The target is a DUF4878 domain-containing protein from Janibacter.

Target sequence: MKKIATIIAASALTIGLAGCGGGNDAEKTVETFGQALKDKDFKTVCDTIDPELVKTIEAGSPDGQSCADAMKASEDELTGEIGEDDEINIVKSEIAEDEKTATVTVKNKDDKEQDIKLKKVEDSWKITF

Starting minibinder sequence: NDEDKEVKKNIEKAVKIFKKLVKKLLKKYKDDPEKRKLLKKLAKKAKKSFKKKLKKNFLNTFFATFFAVVETFEQIEIIKKKLQ

The two are predicted to dock like this:
């Protein structure tokens, strides 16, 4: 009973602990996406996004490329503004009560915030629209 | 202002990718003048549509270009379906 109550409380505390960073798996997905872009690891980029987005990218490829190959063909556009010292700045996250959707709030260097939506797909958090 | 410059830059990157993808499709239809004409019409319409969509969504460097790229692939998918 204490472990069950602790798990429930930890979930609530994670929602309430804005600005702690890296405290939940939705935030880790966003961090992994950002690092993968910096590393030009397009396989990992494609693994961190919603499979429906992957299907869209592959269906849109004129040559029938995989998601990773399609992203690599756009490498300059995707990564050209990302320096080695740039990082995703996570300020907070909210996981919905059903634990199937999440919002991770990031900011740029001008302190302007943007909400990144995620959904849970087969026990993994994926970035979506 | 700086936000308008950043949004404009992201739109220009998306347009660049979109033009490359349309160019590849045009090569596939090099011997089909009617589909080439239709493709050019659809590409012009799609470019206008996704530029409007992209104006809504940009602040963060890691995500802005990524979402713009995904949008270009979505528009090419729509075009491919209409050419079938």
């Amino acid at each position: 009973m204490k472990k069950i109550a602790t798990i429930i409380a930890a979930s609530a505390l994670t929602i309430g602990l804005a600005g702690c960073g890296g405290g939940n798996d939705a935030e880790k997905t966003v961090e992994t996406f950002g690092q993968a872009l910096k590393d030009k690891d397009f396989k990992t980029v494609c693994d961190t996004i919603d499979p429906e987005l992957v299907k869209t990218i592959e269906a849109g490829s004129p040559d029938g490329q995989s998601c990773a190959d399609a992203m690599k063909a756009s490498e300059d556009e995707l990564t050209g503004e990302i320096g080695e010292d740039d990082e995703i700045n996570i300020v907070k996250s909210e996981i919905a009560e059903d634990e199937k959707t999440a919002t991770v709030t990031v900011k740029n260097k001008d302190d302007k915030e943007q909400d990144i939506k995620l959904k849970k797909v087969e026990d993994s958090w994926k970035i979506t629209f | 202002n700086d936000e308008d410059k950043e949004v404009k830059k992201n739109i220009e990157k998306a347009v660049k990718i979109f033009k490359k993808l349309v160019k590849k499709l045009l090569k596939k239809y090099k011997d089909d003048p009617e589909k080439r004409k239709l493709l050019k019409k659809l590409a012009k319409k799609a470019k206008k549509s996704f530029k409007k969509k992209l104006k809504k969504n940009f602040l963060n460097t890691f995500f802005a270009t990524f979402f713009a790229v995904v949008e270009t692939f979505e528009q090419i998918e729509i075009i491919k379906k209409k050419l079938q």

All structures and binding effects here are computational predictions, not experimental measurements.

## Variant 1: K20A

Binder K20, in helix 1, forms a salt bridge with target E77. What happens when alanine replaces it?

Predicted affinity is about the same. A20 makes no lasting target contact, so the bridge appears dispensable. The starting design remains the incumbent, the best so far.

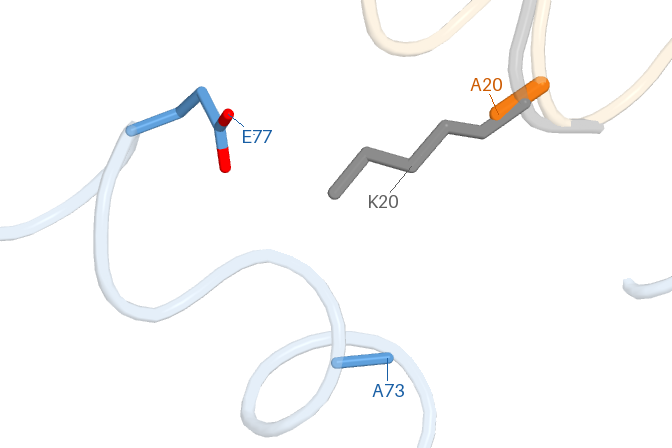
K20A is shown near target A73 and E77, with the old side chain gray, the new one orange and target residues blue. These views use one predicted model apiece and draw its polar contacts as dashes; only those that persist from model to model count as bonds in the text.

## Variant 2: F67Y

Binder F67, in helix 3, rests against target F129. What does adding a hydroxyl do?

The variant performs like the incumbent in silico and is set aside. Y67 still meets F129, probably because the aromatic ring is preserved.

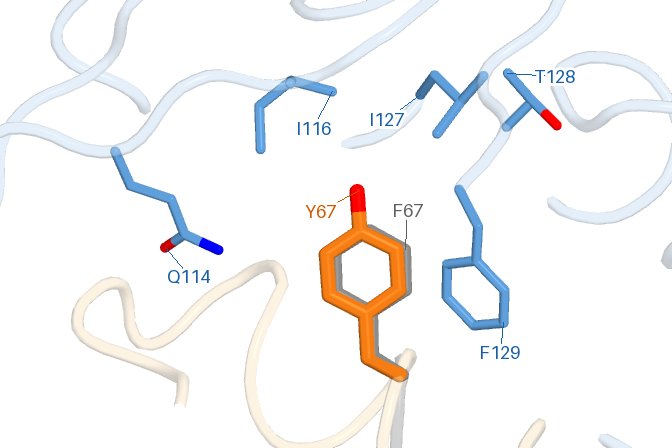
F67Y is shown with target Q114, I116, I127, T128 and F129.

## Variant 3: F66L

Binder F66, in helix 3, touches the hydrophobic target residues F33, V45, I49, M71 and L78. How does leucine compare?

Predicted affinity increases greatly, and F66L becomes the incumbent. L66 keeps F33 and I49, gives up the rest and reaches F129. Binder V69 now meets target I57, and binder V70 meets target L53. The smaller side chain may let the helix settle better against this greasy surface.

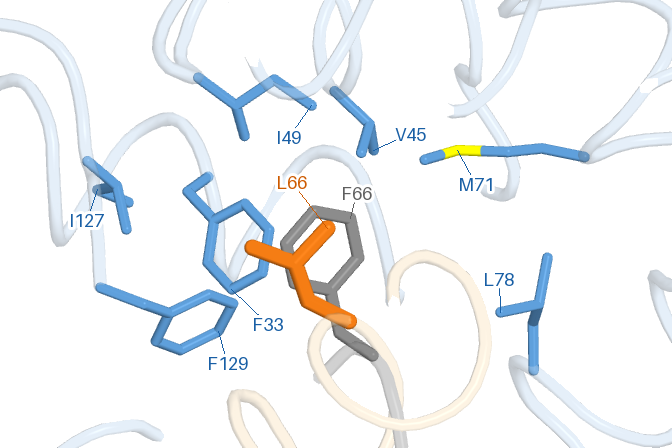
F66L is shown with target F33, V45, I49, M71, L78, I127 and F129.

## Variant 4: F62Q

Binder F62, early in helix 3, contacts target G34, L37, K38, I82, D86, E87 and I88. What if it becomes glutamine?

Predicted binding hardly changes, and the incumbent stays. Q62 touches target F33, L37 and I82 and hydrogen-bonds to the D86 backbone, which may offset the lost ring.

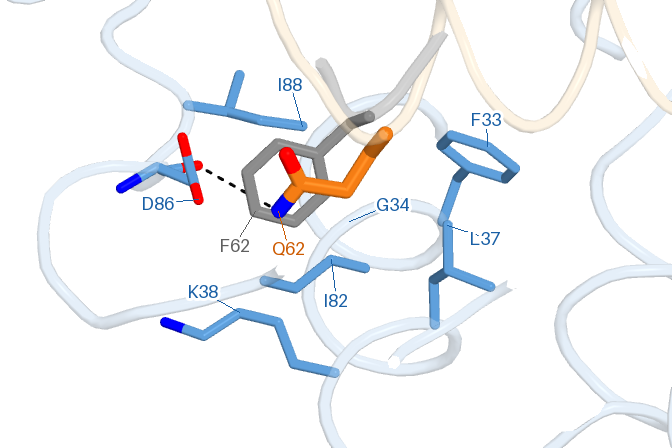
F62Q is shown with target F33, G34, L37, K38, I82, D86 and I88.

## Variant 5: I17H/F62D

Binder I17, in helix 1, lies against target S74 and E77, while binder F62 spans the patch around target L37 and I88. How do histidine and aspartate fare?

The pair is predicted to bind far worse and is dropped. H17 keeps its neighbours, adds target L78 and hydrogen-bonds to S74, but D62 retains only L37. A carboxylate may be unwelcome near target D86 and E87, though neither swap is tested alone.

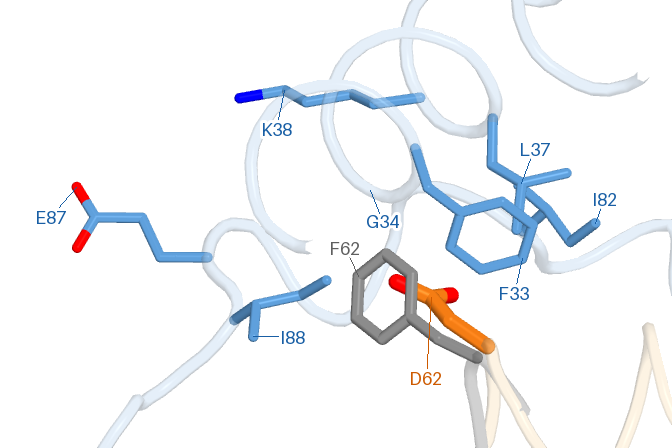
F62D is shown with target F33, G34, L37, K38, I82, E87 and I88.

## Variant 6: L25M

Binder L25, in helix 1, sits against P62 in a target loop. What does the more flexible methionine do?

It underperforms the incumbent in silico, so leucine stays. M25 still touches P62, and the contacts do not explain the decline.

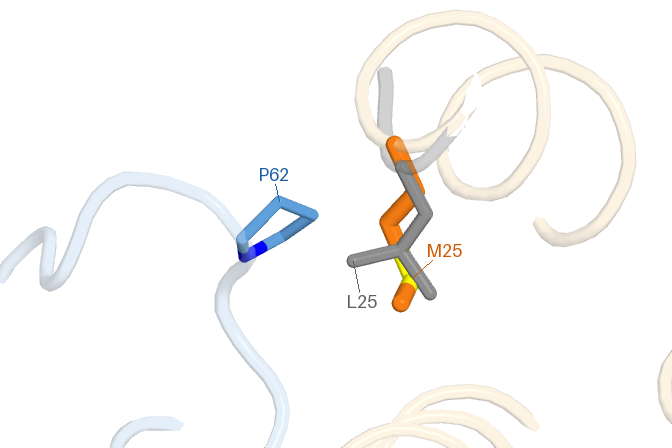
L25M is shown beside target P62.

## Variant 7: I76W/E77Y

In helix 3, binder I76 touches target G60 and binder E77 touches target A59. What follows when both become aromatic?

Predicted affinity decreases sharply, and neither swap is kept. The rings find no new partners, while binder K24 loses its salt bridge to target D63. Their bulk may disturb the fit along this loop, but their effects cannot be separated.

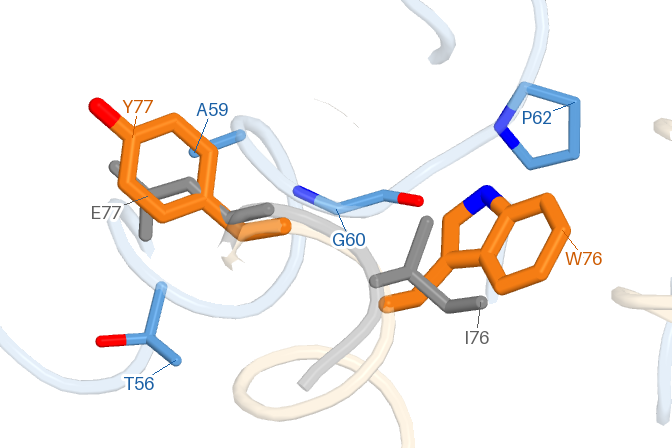
I76W and E77Y are shown with target T56, A59, G60 and P62.

## Variant 8: F73I

Binder F73, in helix 3, lies against target I57, G60, S61 and A70. How does isoleucine compare?

This variant is expected to be a much weaker binder and is discarded. I73 keeps I57 and G60 and adds T56, but loses S61 and A70. Binder K80 also loses its hydrogen bond to the S61 backbone. The site seems to need the ring's reach and flat face.

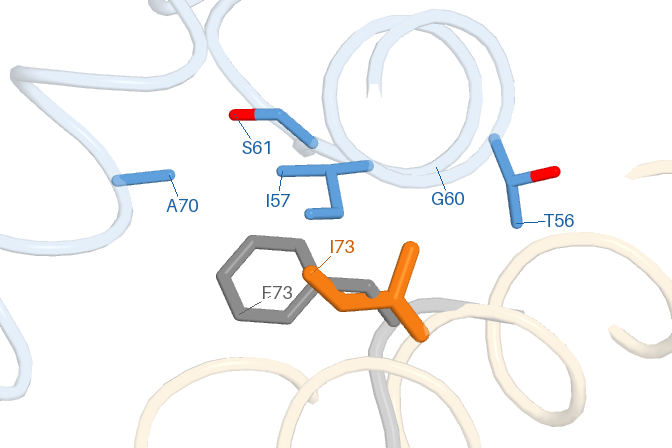
F73I is shown with target T56, I57, G60, S61 and A70.

## Variant 9: V70F

Binder V70, in helix 3, contacts target L53 and I57. What does a larger hydrophobic residue change?

Predicted affinity stays level, so valine remains. F70 keeps L53 and gains target T56 and F129, but both it and binder V69 lose I57. The gains and losses may cancel.

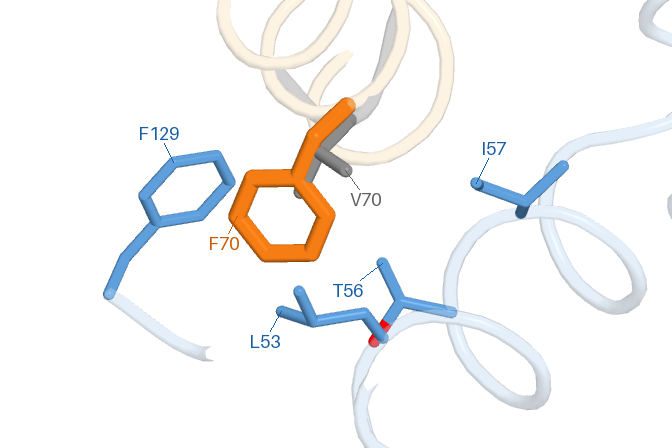
V70F is shown with target L53, T56, I57 and F129.

## Variant 10: L59F/F73L

Binder L59, in the loop before helix 3, touches target Q114, and binder F73 covers target I57, G60, S61 and A70. What if they trade side chains?

Predicted affinity is lower, and the incumbent stands. F59 adds target K112 and a backbone hydrogen bond to Q114, while L73 loses S61 and A70. That loss echoes F73I and is a plausible, though unisolated, cause.

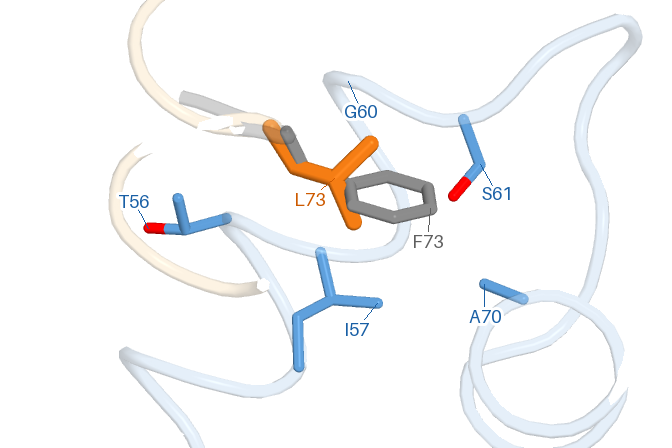
F73L is shown with target T56, I57, G60, S61 and A70.

## Variant 11: L21A/L59A

Binder L21, in helix 1, meets target P62, and binder L59 meets target Q114. What comes of trimming both to alanine?

The variant underperforms heavily in silico and is dropped. Binder A21 has no stable contact, and binder A59 exchanges Q114 for a backbone hydrogen bond to target N108. Binder E6 also comes near the like-charged target D110. Lost hydrophobic contact may be responsible, at either site or both.

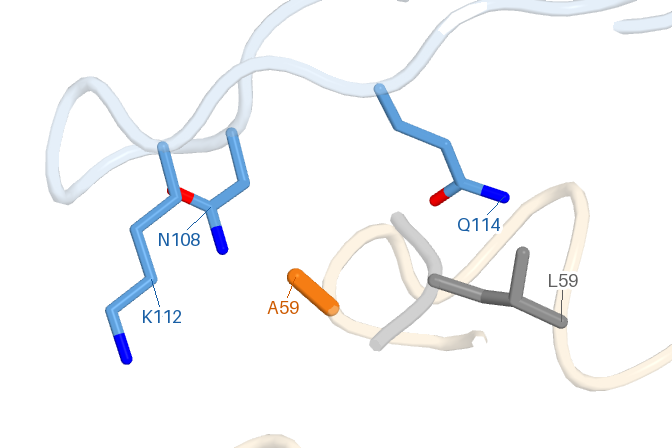
L59A is shown with target N108, K112 and Q114.

## Variant 12: L25R/F73N

Binder L25 and F73 both touch the target's G60–P62 loop. How do polar replacements fare?

A much weaker binder is expected, so both swaps are rejected. R25 keeps P62 and hydrogen-bonds to the G60 backbone; N73 hydrogen-bonds to the S61 backbone but loses A70. These bonds apparently cannot make up for the lost nonpolar surface, although either swap could contribute.

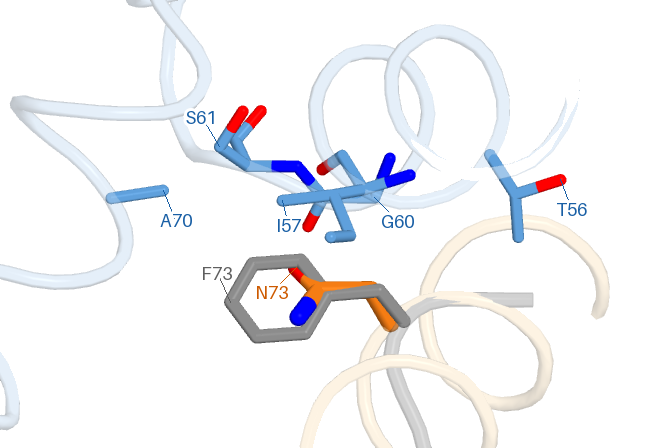
F73N is shown with target T56, I57, G60, S61 and A70.

## Variant 13: K28S/L59F

Binder K28, in helix 1, hydrogen-bonds to the backbone of target P62, and binder L59 touches target Q114. What do serine and phenylalanine do together?

Predicted affinity is essentially unchanged, and the incumbent holds. S28 lets go of the target, while F59 keeps Q114 and adds target F129. Unless the effects cancel, this points to F73L as the costly swap in variant 10.

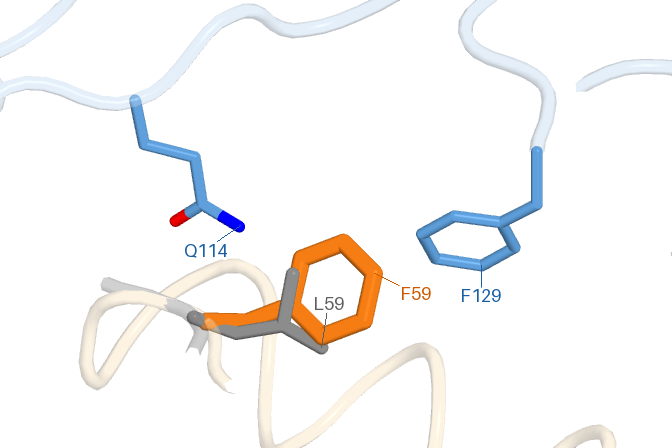
L59F is shown with target Q114 and F129.

## Variant 14: L59Q

Binder L59 leans on Q114 in a target strand. What if it becomes glutamine?

The variant matches the incumbent in silico and is not adopted. Q59 touches target K112 and forms a backbone hydrogen bond to Q114, suggesting that this position need not be hydrophobic.

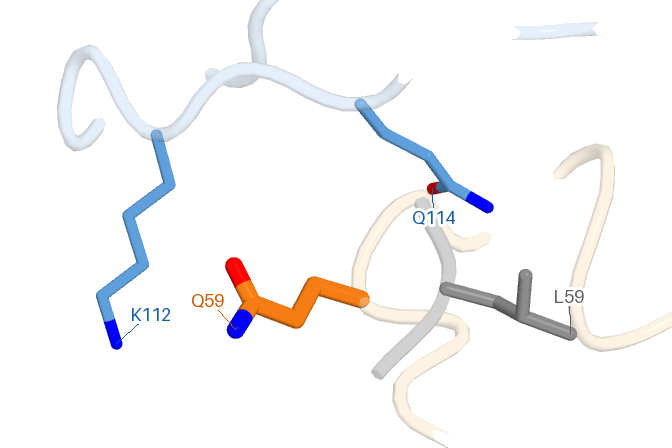
L59Q is shown with target K112 and Q114.

## Variant 15: F63K

Binder F63, in helix 3, nestles among target F33, I88, V106, I116 and I127. How does lysine fare there?

It is predicted to bind about as well, and phenylalanine stays. K63 leaves that cluster, touches target F129 and hydrogen-bonds to the backbone of target D115. Flexibility may let it move its charge aside, but the contacts do not fully explain the tolerance.

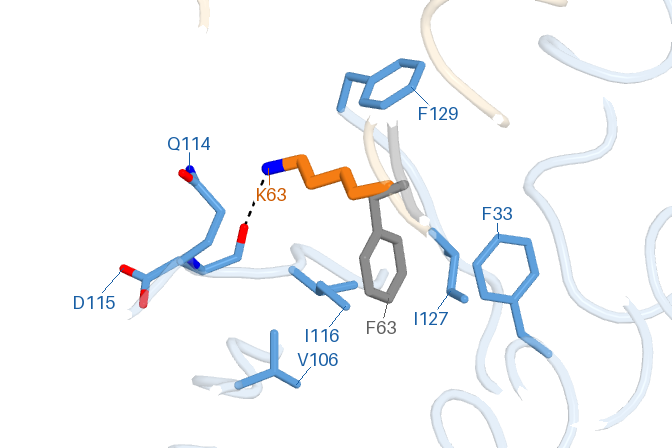
F63K is shown with target F33, V106, Q114, D115, I116, I127 and F129.

## Variant 16: K20R/I76V

Binder K20 bridges to target E77, and binder I76 touches target G60. What do arginine and valine change?

The pair outperforms the incumbent in silico and replaces it. R20 keeps the salt bridge and adds a hydrogen bond to the backbone of target A73, while V76 retains G60. Binder T61 and T65 gain target E81 and E77, respectively. The extra bond or reduced bulk may help, but neither swap can be credited alone.

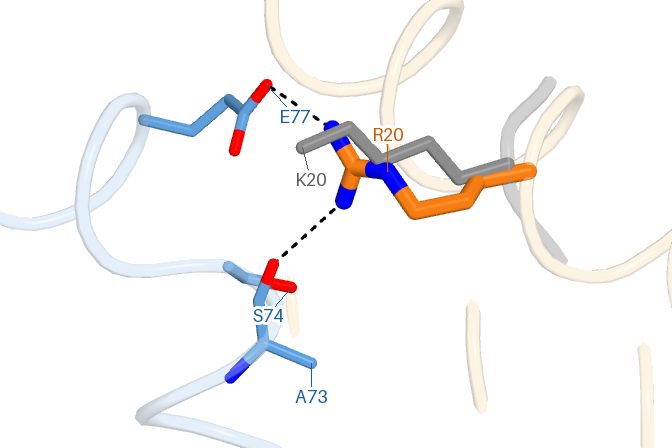
K20R is shown with target A73, S74 and E77.

## Variant 17: N10L/F62R

Binder N10, in helix 1, has no lasting target contact, while binder F62 fills the patch around target L37, I82 and I88. What do leucine and arginine bring?

Predicted affinity decreases, and the incumbent remains. L10 finds no partner either. R62 touches only L37 and D86, hydrogen-bonding to the latter's backbone, and binder T61, T65 and V69 lose contacts. Since glutamine was tolerated, charge may suit this partly nonpolar site poorly, though N10L could contribute.

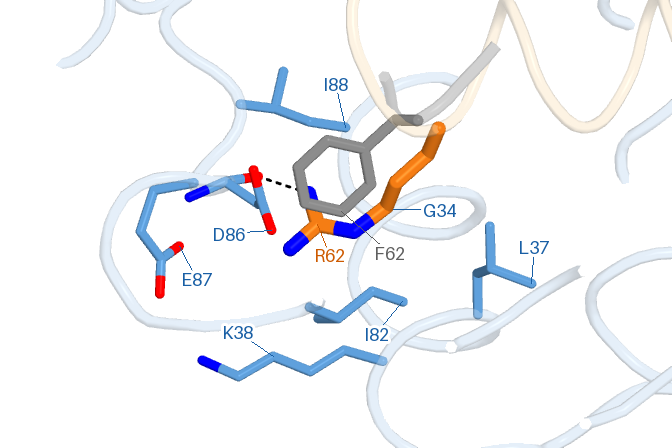
F62R is shown with target G34, L37, K38, I82, D86, E87 and I88.

## The final design

The best design is variant 16, carrying K20R/F66L/I76V. It is predicted to bind far better than the start, with a confidently modelled interface.

Final sequence: NDEDKEVKKNIEKAVKIFKRLVKKLLKKYKDDPEKRKLLKKLAKKAKKSFKKKLKKNFLNTFFATLFAVVETFEQVEIIKKKLQ

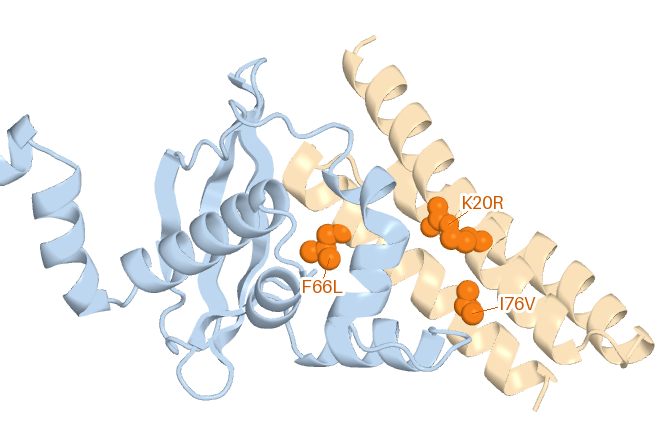
The final complex is shown with the target pale blue, the binder pale orange and the changed side chains as orange spheres.

## What this target wants

The predictions favor a largely hydrophobic face on binder helix 3. At position 66, leucine against target F33, I49 and F129 is much preferred to phenylalanine. Position 73 favors phenylalanine, reaching from target I57 to S61 and A70; every variant that replaces it fares worse.

Along helix 1, the predictions support keeping L21 and L25 against target P62, with the evidence clearer for L25. Arginine at binder 20, facing target E77 and A73, is favored together with valine at binder 76.

Other binder positions allow some freedom in the models: glutamine at 59 or 62, lysine at 63, tyrosine at 67 and phenylalanine at 70 each bring no clear gain or loss. Judging from paired swaps only, the predictions discourage a charge at 62, large aromatics at both 76 and 77, and alanines at both 21 and 59.